Interviewer: The target is the C-terminal domain of the chromosomal replication initiator protein DnaA. What are the two starting sequences?

Designer: The target's is first, the binder's second.

Target: MHYPIFKQYRSQVSELFDINEEEMFRKSKRRDIVDARHLLYFLCSERPMRVRYIKQYMDDNGYSVGHSTIIHGIKLVKERLSYDEDLATIINTIQSCAII
Starting binder: DLEELFRELREEFSPEEINEILRGAFKILRREMPGARRVFRFAGGASSSEVSNALLAILIQALYAAMEEYRRRREEEEEEQ

Both the structures and the effects on binding here are computed, the latter from a model's own interface score; nothing is measured.

Interviewer: The first candidate carries Pro15Ile + Leu22Phe. Is the target predicted to be bound less tightly?

Designer: Both residues sit on the binder's helix 2. Pro15 lies against the target's Ile99, and Leu22 against its Gln12, Ile94 and Cys97. Yes, the prediction is far less tight binding, so the template stays. The model finds no reliable placement for either new residue. Perhaps the bulkier Phe22 doesn't fit, but the pair can't be separated.

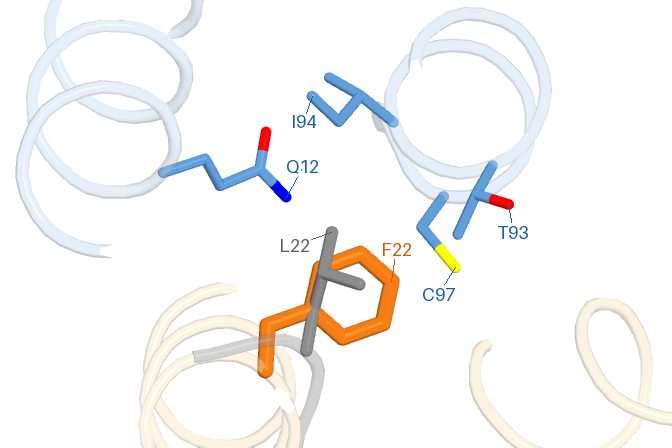
Leu22Phe beside the target's Gln12, Thr93, Ile94 and Cys97, with the old side chain gray, the new one orange and target residues blue. In every panel, a dashed line is a polar contact in that particular model; the discussion ignores those that don't recur across predictions.

Interviewer: Next, Lys27Ala + Leu29Phe + Leu55His. Does this compromise predicted binding?

Designer: On helix 2, Lys27 lies along the target's Glu15 and Leu29 just grazes Ile90. On helix 3, Leu55 covers Asp86 and Ile90. Yes, predicted binding is badly compromised; the template stays. Ala27 hardly reaches Glu15. Phe29 now rests on Ile90, while His55 hydrogen-bonds Asp86 but leaves Ile90. One possible reason is that polar His55 gives up a greasy contact.

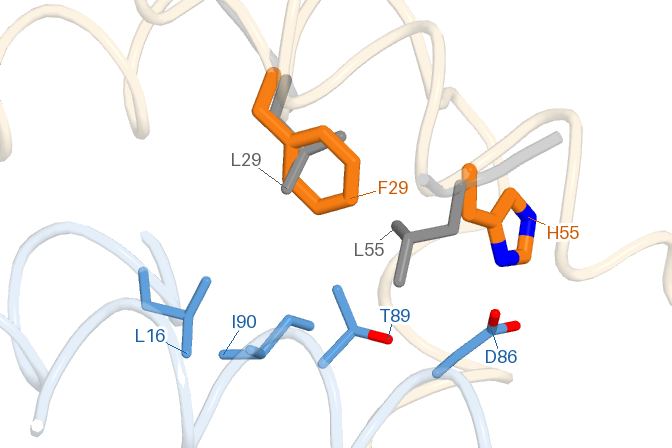
Leu55His and Leu29Phe near the target's Leu16, Asp86, Thr89 and Ile90.

Interviewer: And Phe6His + Asn19Thr? Is predicted binding going down?

Designer: Phe6, on helix 1, covers the target's Thr93, Ser96 and Cys97. Asn19, on helix 2, hydrogen-bonds Gln12. It goes down, by a large margin in the prediction, and the template is kept. Neither new residue gets a trustworthy position. Histidine is more polar than phenylalanine, which may suit this patch poorly, though Asn19Thr could share the blame.

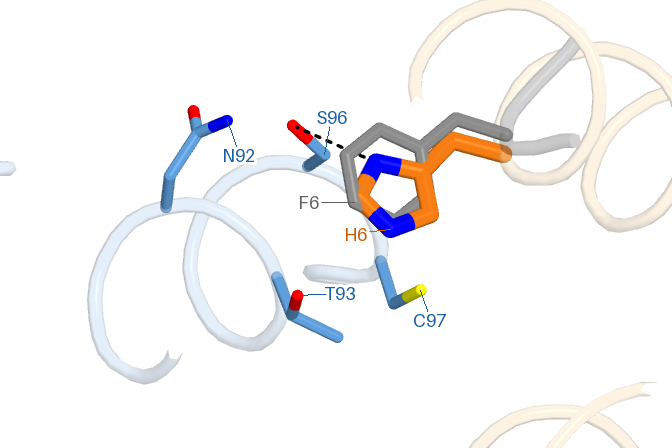
Phe6His beside the target's Asn92, Thr93, Ser96 and Cys97.

Interviewer: Now Phe6Leu + Arg41Ser + Leu55Phe. Is complex formation predicted to be favoured or disfavoured?

Designer: Phe6 and Leu55 are as before. Arg41, in the loop before helix 3, sits near the target's Arg31, a like charge, while its backbone hydrogen-bonds Arg80. Formation is predicted to be favoured, and this candidate becomes the template. Leu6 keeps Thr93 and Ser96 but not Cys97. Ser41 keeps the backbone bond, and Phe55 adds Thr89 to Asp86 and Ile90. Losing the Arg41 repulsion and gaining aromatic surface at 55 may both help; the three changes aren't isolated.

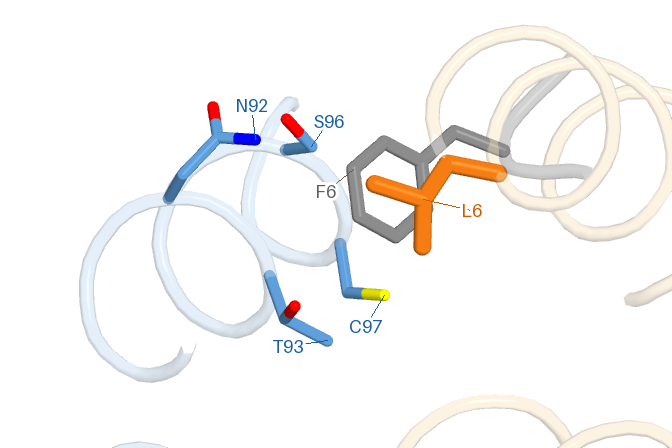
Phe6Leu beside the target's Asn92, Thr93, Ser96 and Cys97.

Interviewer: On that template, Leu29Asp + Arg30Leu. Is the target predicted to be bound less tightly?

Designer: Leu29 barely meets the target's Ile90. Arg30, also on helix 2, forms salt bridges with Glu15 and Asp18 and hydrogen-bonds Glu15's backbone. Yes, far less tightly by prediction; the template stands. No dependable pose emerges. Leu30 can't pair with those acids, a likely cost, and Asp29 adds negative charge nearby.

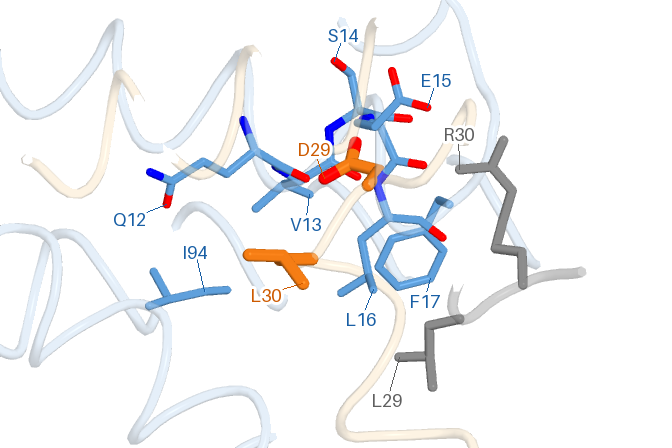
Arg30Leu and Leu29Asp laid onto the earlier design's pose, near the target's Glu15, Leu16, Phe17 and Ile94.

Interviewer: Then Ala46Lys + Ser47Arg, in the loop. Does that compromise predicted binding?

Designer: Ala46 rests on the target's Tyr83, and Ser47 hydrogen-bonds Asp86. Predicted binding is intact, about level with the template, which is retained. Lys46 finds no lasting contact, whereas Arg47 makes a salt bridge with Asp86. Backbone bonds from Gly44 and Gly45 to Arg80 disappear, perhaps offsetting that gain.

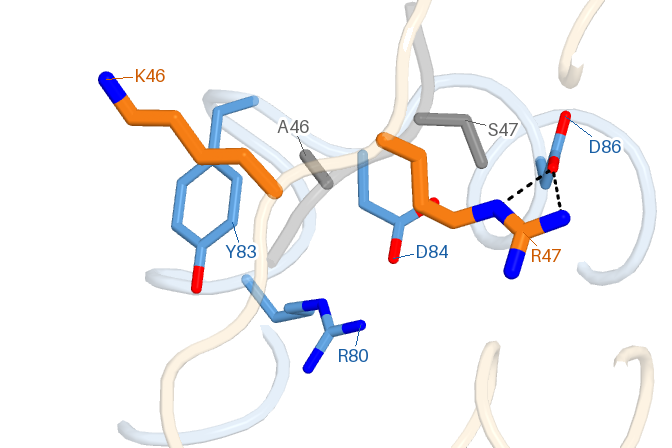
Ser47Arg and Ala46Lys near the target's Arg80, Tyr83, Asp84 and Asp86.

Interviewer: What about Leu22Lys + Arg30Glu? Is predicted binding going down?

Designer: Leu22 covers the target's Gln12, Ile94 and Cys97; Arg30 pairs with Glu15 and Asp18. Yes, down sharply in the prediction, so the template remains. The model can't place either residue with confidence. Glu30 would bring negative charge to an acidic patch, and Lys22 a charge to a largely nonpolar one; either could hurt.

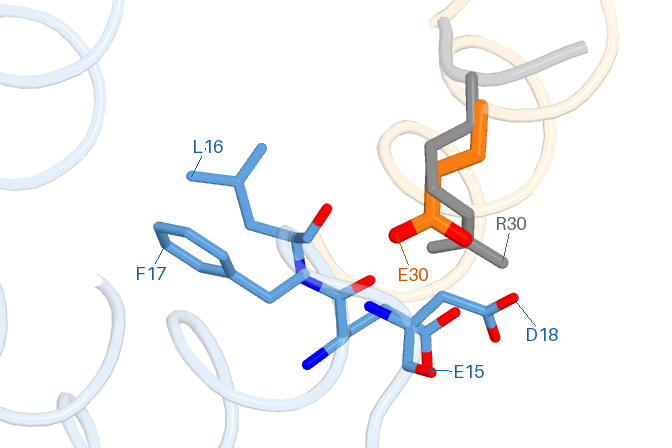
Arg30Glu laid onto the earlier design's pose, near the target's Glu15, Leu16, Phe17 and Asp18.

Interviewer: Next is Pro15Trp + Asn19Glu + Phe40Val. Is formation predicted to be favoured or disfavoured?

Designer: In this template Pro15 has no lasting contact. Asn19 touches the target's Gln8 and hydrogen-bonds Gln12. Phe40, in the loop, covers Leu16, Phe17 and Ile90. Formation is predicted to be strongly disfavoured; the template holds. Trp15 reaches Ile99, but Glu19 loses the Gln12 bond and Val40 loses Ile90. The smaller Val40 probably fills the greasy pocket less well, though it isn't tested alone.

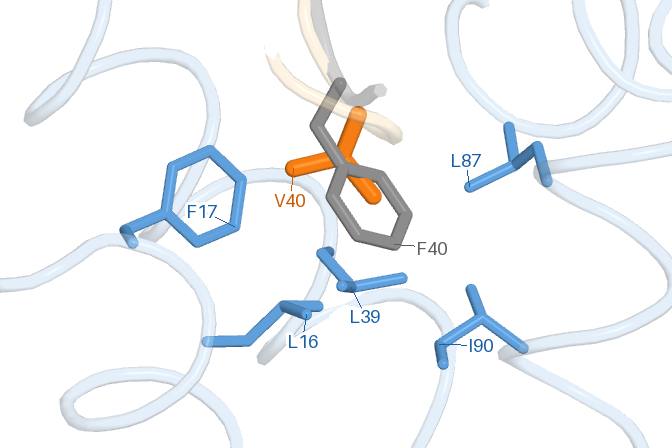
Phe40Val beside the target's Leu16, Phe17, Leu39, Leu87 and Ile90.

Interviewer: And Arg38Glu + Phe40Ile + Phe55Leu? Is the target predicted to be bound less tightly?

Designer: Arg38, in the loop, has no steady partner. Phe40 covers the target's Leu16, Phe17 and Ile90, and Phe55 covers Asp86, Thr89 and Ile90. Yes, less tightly by prediction, and the template stays. Glu38 only brushes Arg80, Ile40 drops Ile90, and Leu55 drops Thr89. Replacing two aromatic rings with smaller side chains may explain the loss.

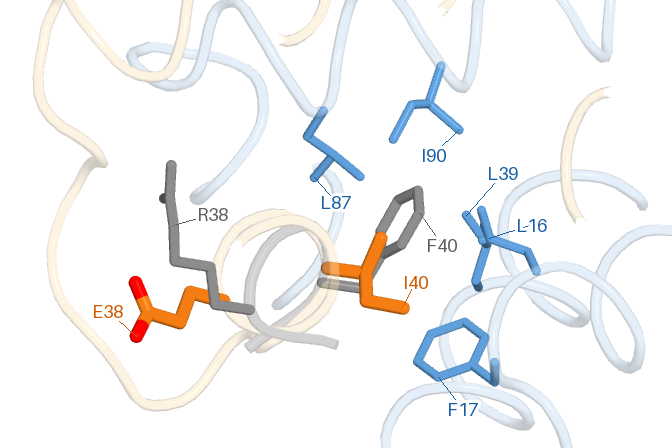
Phe40Ile and Arg38Glu near the target's Leu16, Phe17, Leu39, Leu87 and Ile90.

Interviewer: Now Asn19His + Leu22Val + Gly44Ala. Does this compromise predicted binding?

Designer: Asn19 bonds to the target's Gln12, Leu22 covers Gln12, Ile94 and Cys97, and Gly44's backbone, in the loop, bonds to Arg80. Yes, predicted binding is severely compromised; the template is unchanged. His19 keeps its bond, but Val22 retains only Cys97 and Ala44 loses Arg80. Shorter Val22 probably covers too little, with Gly44Ala a possible contributor.

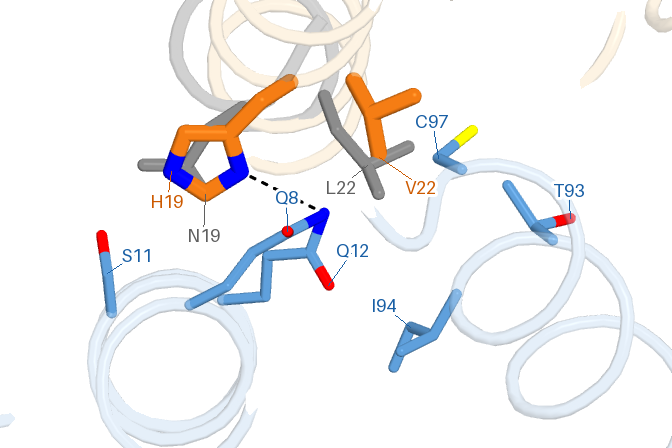
Asn19His and Leu22Val near the target's Gln8, Gln12, Ile94 and Cys97.

Interviewer: Then Arg30Met + Arg37Glu + Phe42Leu. Is predicted binding going down?

Designer: Arg30 pairs with the target's Glu15 and Asp18. In the loop, Arg37 pairs with Asp32, while Phe42 covers Asp35, Val77, Arg80 and Leu87. It goes down a long way in the prediction, and the template is kept. No reliable pose results. Two positive charges facing acids are gone, a plausible cause, but Phe42Leu may matter too.

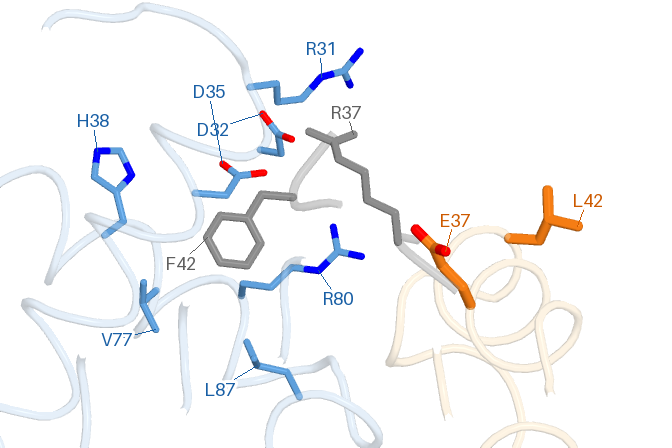
Phe42Leu and Arg37Glu laid onto the earlier design's pose, near the target's Asp32, Asp35, Val77, Arg80 and Leu87.

Interviewer: Leu22Tyr + Phe26Tyr, both on helix 2: is formation predicted to be favoured or disfavoured?

Designer: Leu22 covers the target's Gln12, Ile94 and Cys97; Phe26 covers Gln12, Leu16 and Ile94. Formation is predicted to be strongly disfavoured, so the template stays. Tyr22 hydrogen-bonds Thr93's backbone and Tyr26 bonds Gln12, yet both abandon Ile94. The new polar bonds may not repay that lost greasy contact.

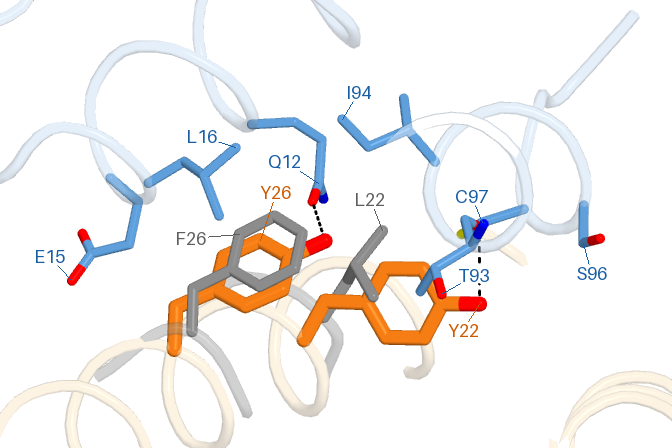
Phe26Tyr and Leu22Tyr near the target's Gln12, Leu16, Thr93, Ile94 and Cys97.

Interviewer: How about Glu3Asn + Leu56Arg? Is the target predicted to be bound less tightly?

Designer: Glu3, on helix 1, hydrogen-bonds the target's Asn92. Leu56, on helix 3, barely meets Thr89. No, more tightly by prediction, and this becomes the template. Asn3 keeps the Asn92 bond, and Arg56 lightly touches Glu85 and Thr89. Opposite charge near Glu85 might help, but these contacts don't fully explain the gain.

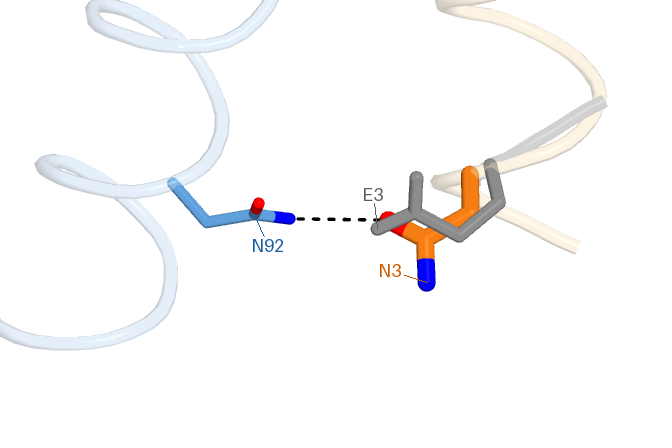
Glu3Asn beside the target's Asn92.

Interviewer: From there, Leu22Thr + Ser47Lys. Does it compromise predicted binding?

Designer: Leu22 now rests on the target's Cys97 alone, and Ser47 hydrogen-bonds Asp86. Yes, predicted binding is compromised; the template stays. Thr22 shifts to Gln12, while Lys47 forms a salt bridge with Asp86. Bonds from Arg10 and Asn19 also vanish. Smaller, more polar Thr22 is a likely weak point, since Lys47 keeps its partner.

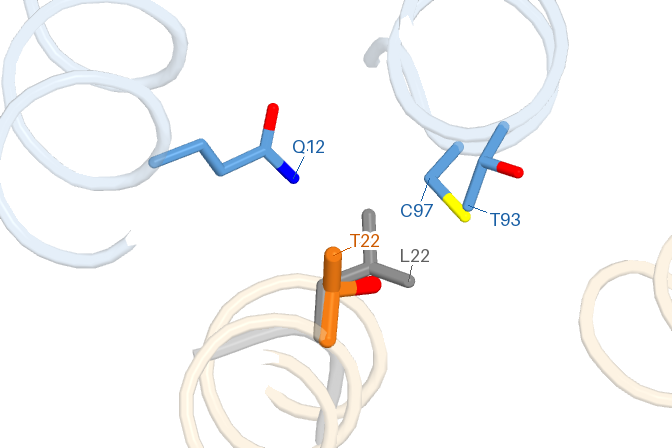
Leu22Thr beside the target's Gln12, Thr93 and Cys97.

Interviewer: Next, Leu6Pro + Glu20Ala + Ser47Arg. Is predicted binding going down?

Designer: Leu6 covers the target's Thr93 and Ser96, Glu20 on helix 2 touches nothing lasting, and Ser47 bonds Asp86. It goes down in the prediction, and the template remains. Pro6 moves to Ser96 and Cys97, Ala20 stays idle, and Arg47 pairs with Asp86 but sits near Arg80, a like charge. Proline tends to disturb helices, a plausible reason.

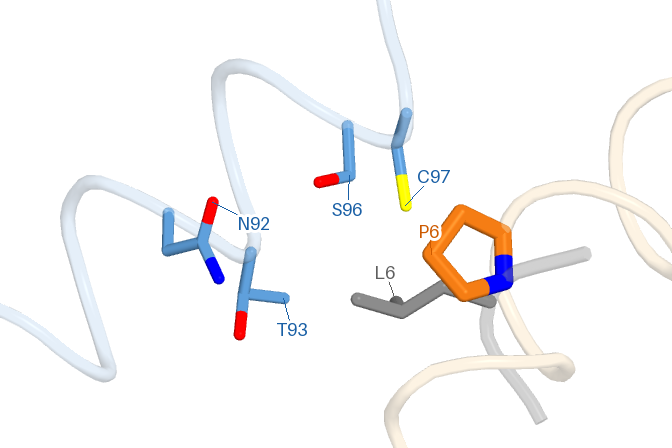
Leu6Pro beside the target's Asn92, Thr93, Ser96 and Cys97.

Interviewer: And Phe55Leu + Arg56Lys, on helix 3? Is formation predicted to be favoured or disfavoured?

Designer: Phe55 covers the target's Asp86, Thr89 and Ile90; Arg56 grazes Glu85 and Thr89. Formation is predicted to be disfavoured; the template holds. Leu55 meets the same three residues, and Lys56 rests on Thr89. Their own contacts don't explain the result, though Ser47's bond to Asp86 and Ala46's contact with Tyr83 are lost.

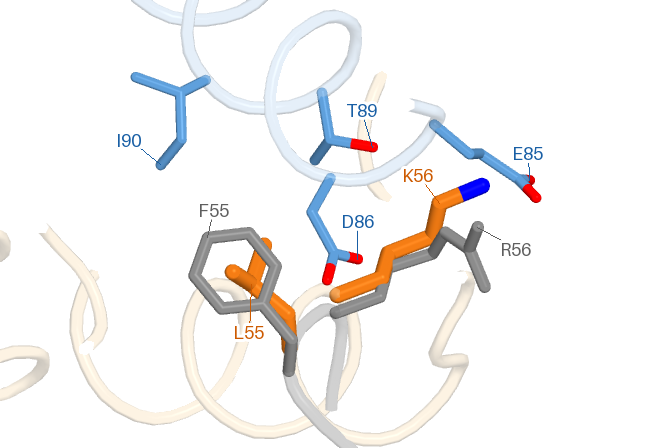
Phe55Leu and Arg56Lys near the target's Glu85, Asp86, Thr89 and Ile90.

Interviewer: Now Asn3Tyr + Arg56Glu. Is the target predicted to be bound less tightly?

Designer: Asn3 hydrogen-bonds the target's Asn92, and Arg56 grazes Glu85 and Thr89. Yes, less tightly by prediction, and the template is kept. Tyr3 merely brushes Asn92, and Glu56 only Thr89. The lost bond and a negative charge near Glu85 could each contribute.

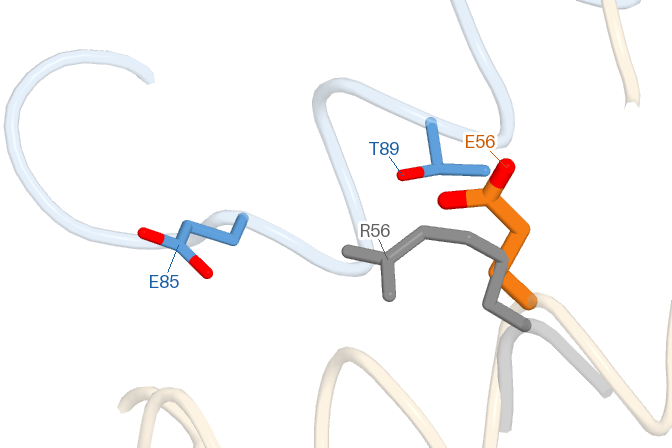
Arg56Glu beside the target's Glu85 and Thr89.

Interviewer: Then three loop changes, Arg37Lys + Val39Ile + Ala43Gln. Do they compromise predicted binding?

Designer: Arg37 barely reaches the target's Asp18, Val39 has no steady contact, and Ala43 rests on Arg31. Predicted binding is intact, roughly equal, so the template stays. Lys37 pairs with Asp32 but sits near the target's own Arg30. Ile39 reaches Asp86, and Gln43 hydrogen-bonds Arg31. The added contacts bring no clear predicted gain, and the contacts alone don't say why.

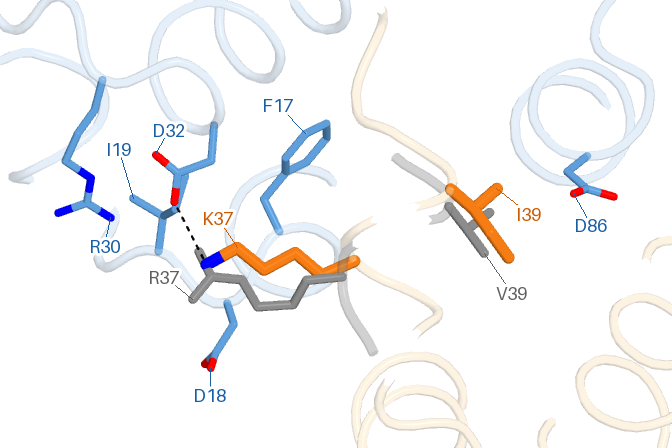
Arg37Lys and Val39Ile near the target's Asp18, Arg30, Asp32 and Asp86.

Interviewer: And Ser41Glu + Ser52Arg? Is predicted binding going down?

Designer: Ser41, in the loop, brushes the target's Arg31, Asp35 and Arg80. Ser52, on helix 3, touches Glu85 and hydrogen-bonds Asp86. It goes down in the prediction; the template stands. Glu41's backbone bonds Arg80, but Arg52 only skims Glu85 and Asp86. Losing Ser52's bond, along with Ser47's to Asp86, may explain it.

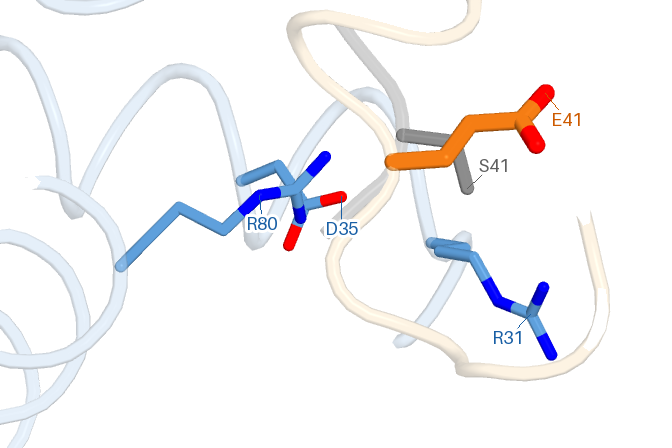
Ser41Glu beside the target's Arg31, Asp35 and Arg80.

Interviewer: So which design ends up best?

Designer: The one carrying Glu3Asn + Phe6Leu + Arg41Ser + Leu55Phe + Leu56Arg, predicted to bind far better than the start.

Final binder: DLNELLRELREEFSPEEINEILRGAFKILRREMPGARRVFSFAGGASSSEVSNAFRAILIQALYAAMEEYRRRREEEEEEQ

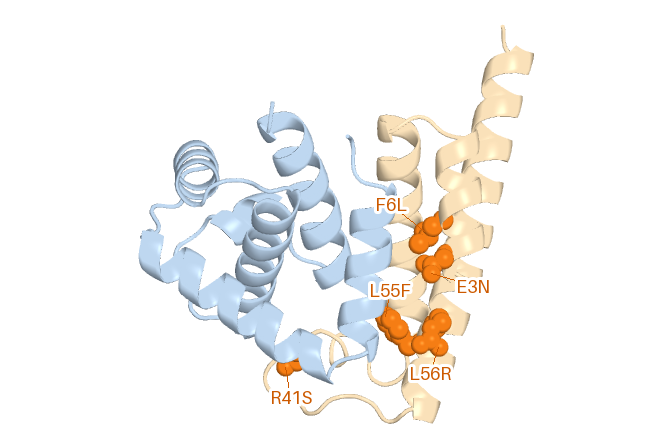
The whole final complex, target pale blue and binder pale orange, with side chains that differ from the start as orange spheres.

Interviewer: What does this target want from a binder?

Designer: The predictions favor a greasy core with charge at its edge. On helix 2, they favor leucine at 22 and phenylalanine at 26, against the target's Gln12, Leu16, Ile94 and Cys97. Every replacement tried at 22, whether larger, smaller, polar or charged, comes in a weaker candidate, always with other changes.

Arginine at 30 suits Glu15 and Asp18; candidates with leucine, glutamate or methionine there all fare far worse. In the loop, keep phenylalanine at 40 and 42, and small residues at 41 and 44, near Arg80. Serine at 47 suffices for Asp86: a positive charge there gains a salt bridge but no predicted improvement.

On helix 1, leucine at 6 looks better than histidine or proline, and asparagine at 3 better than tyrosine. On helix 3, phenylalanine at 55 and serine at 52 look sound, with arginine preferred at 56. Avoid acids facing Glu15 and Asp18, and polar swaps in the core. Since changes always come together, these remain leanings, not proofs.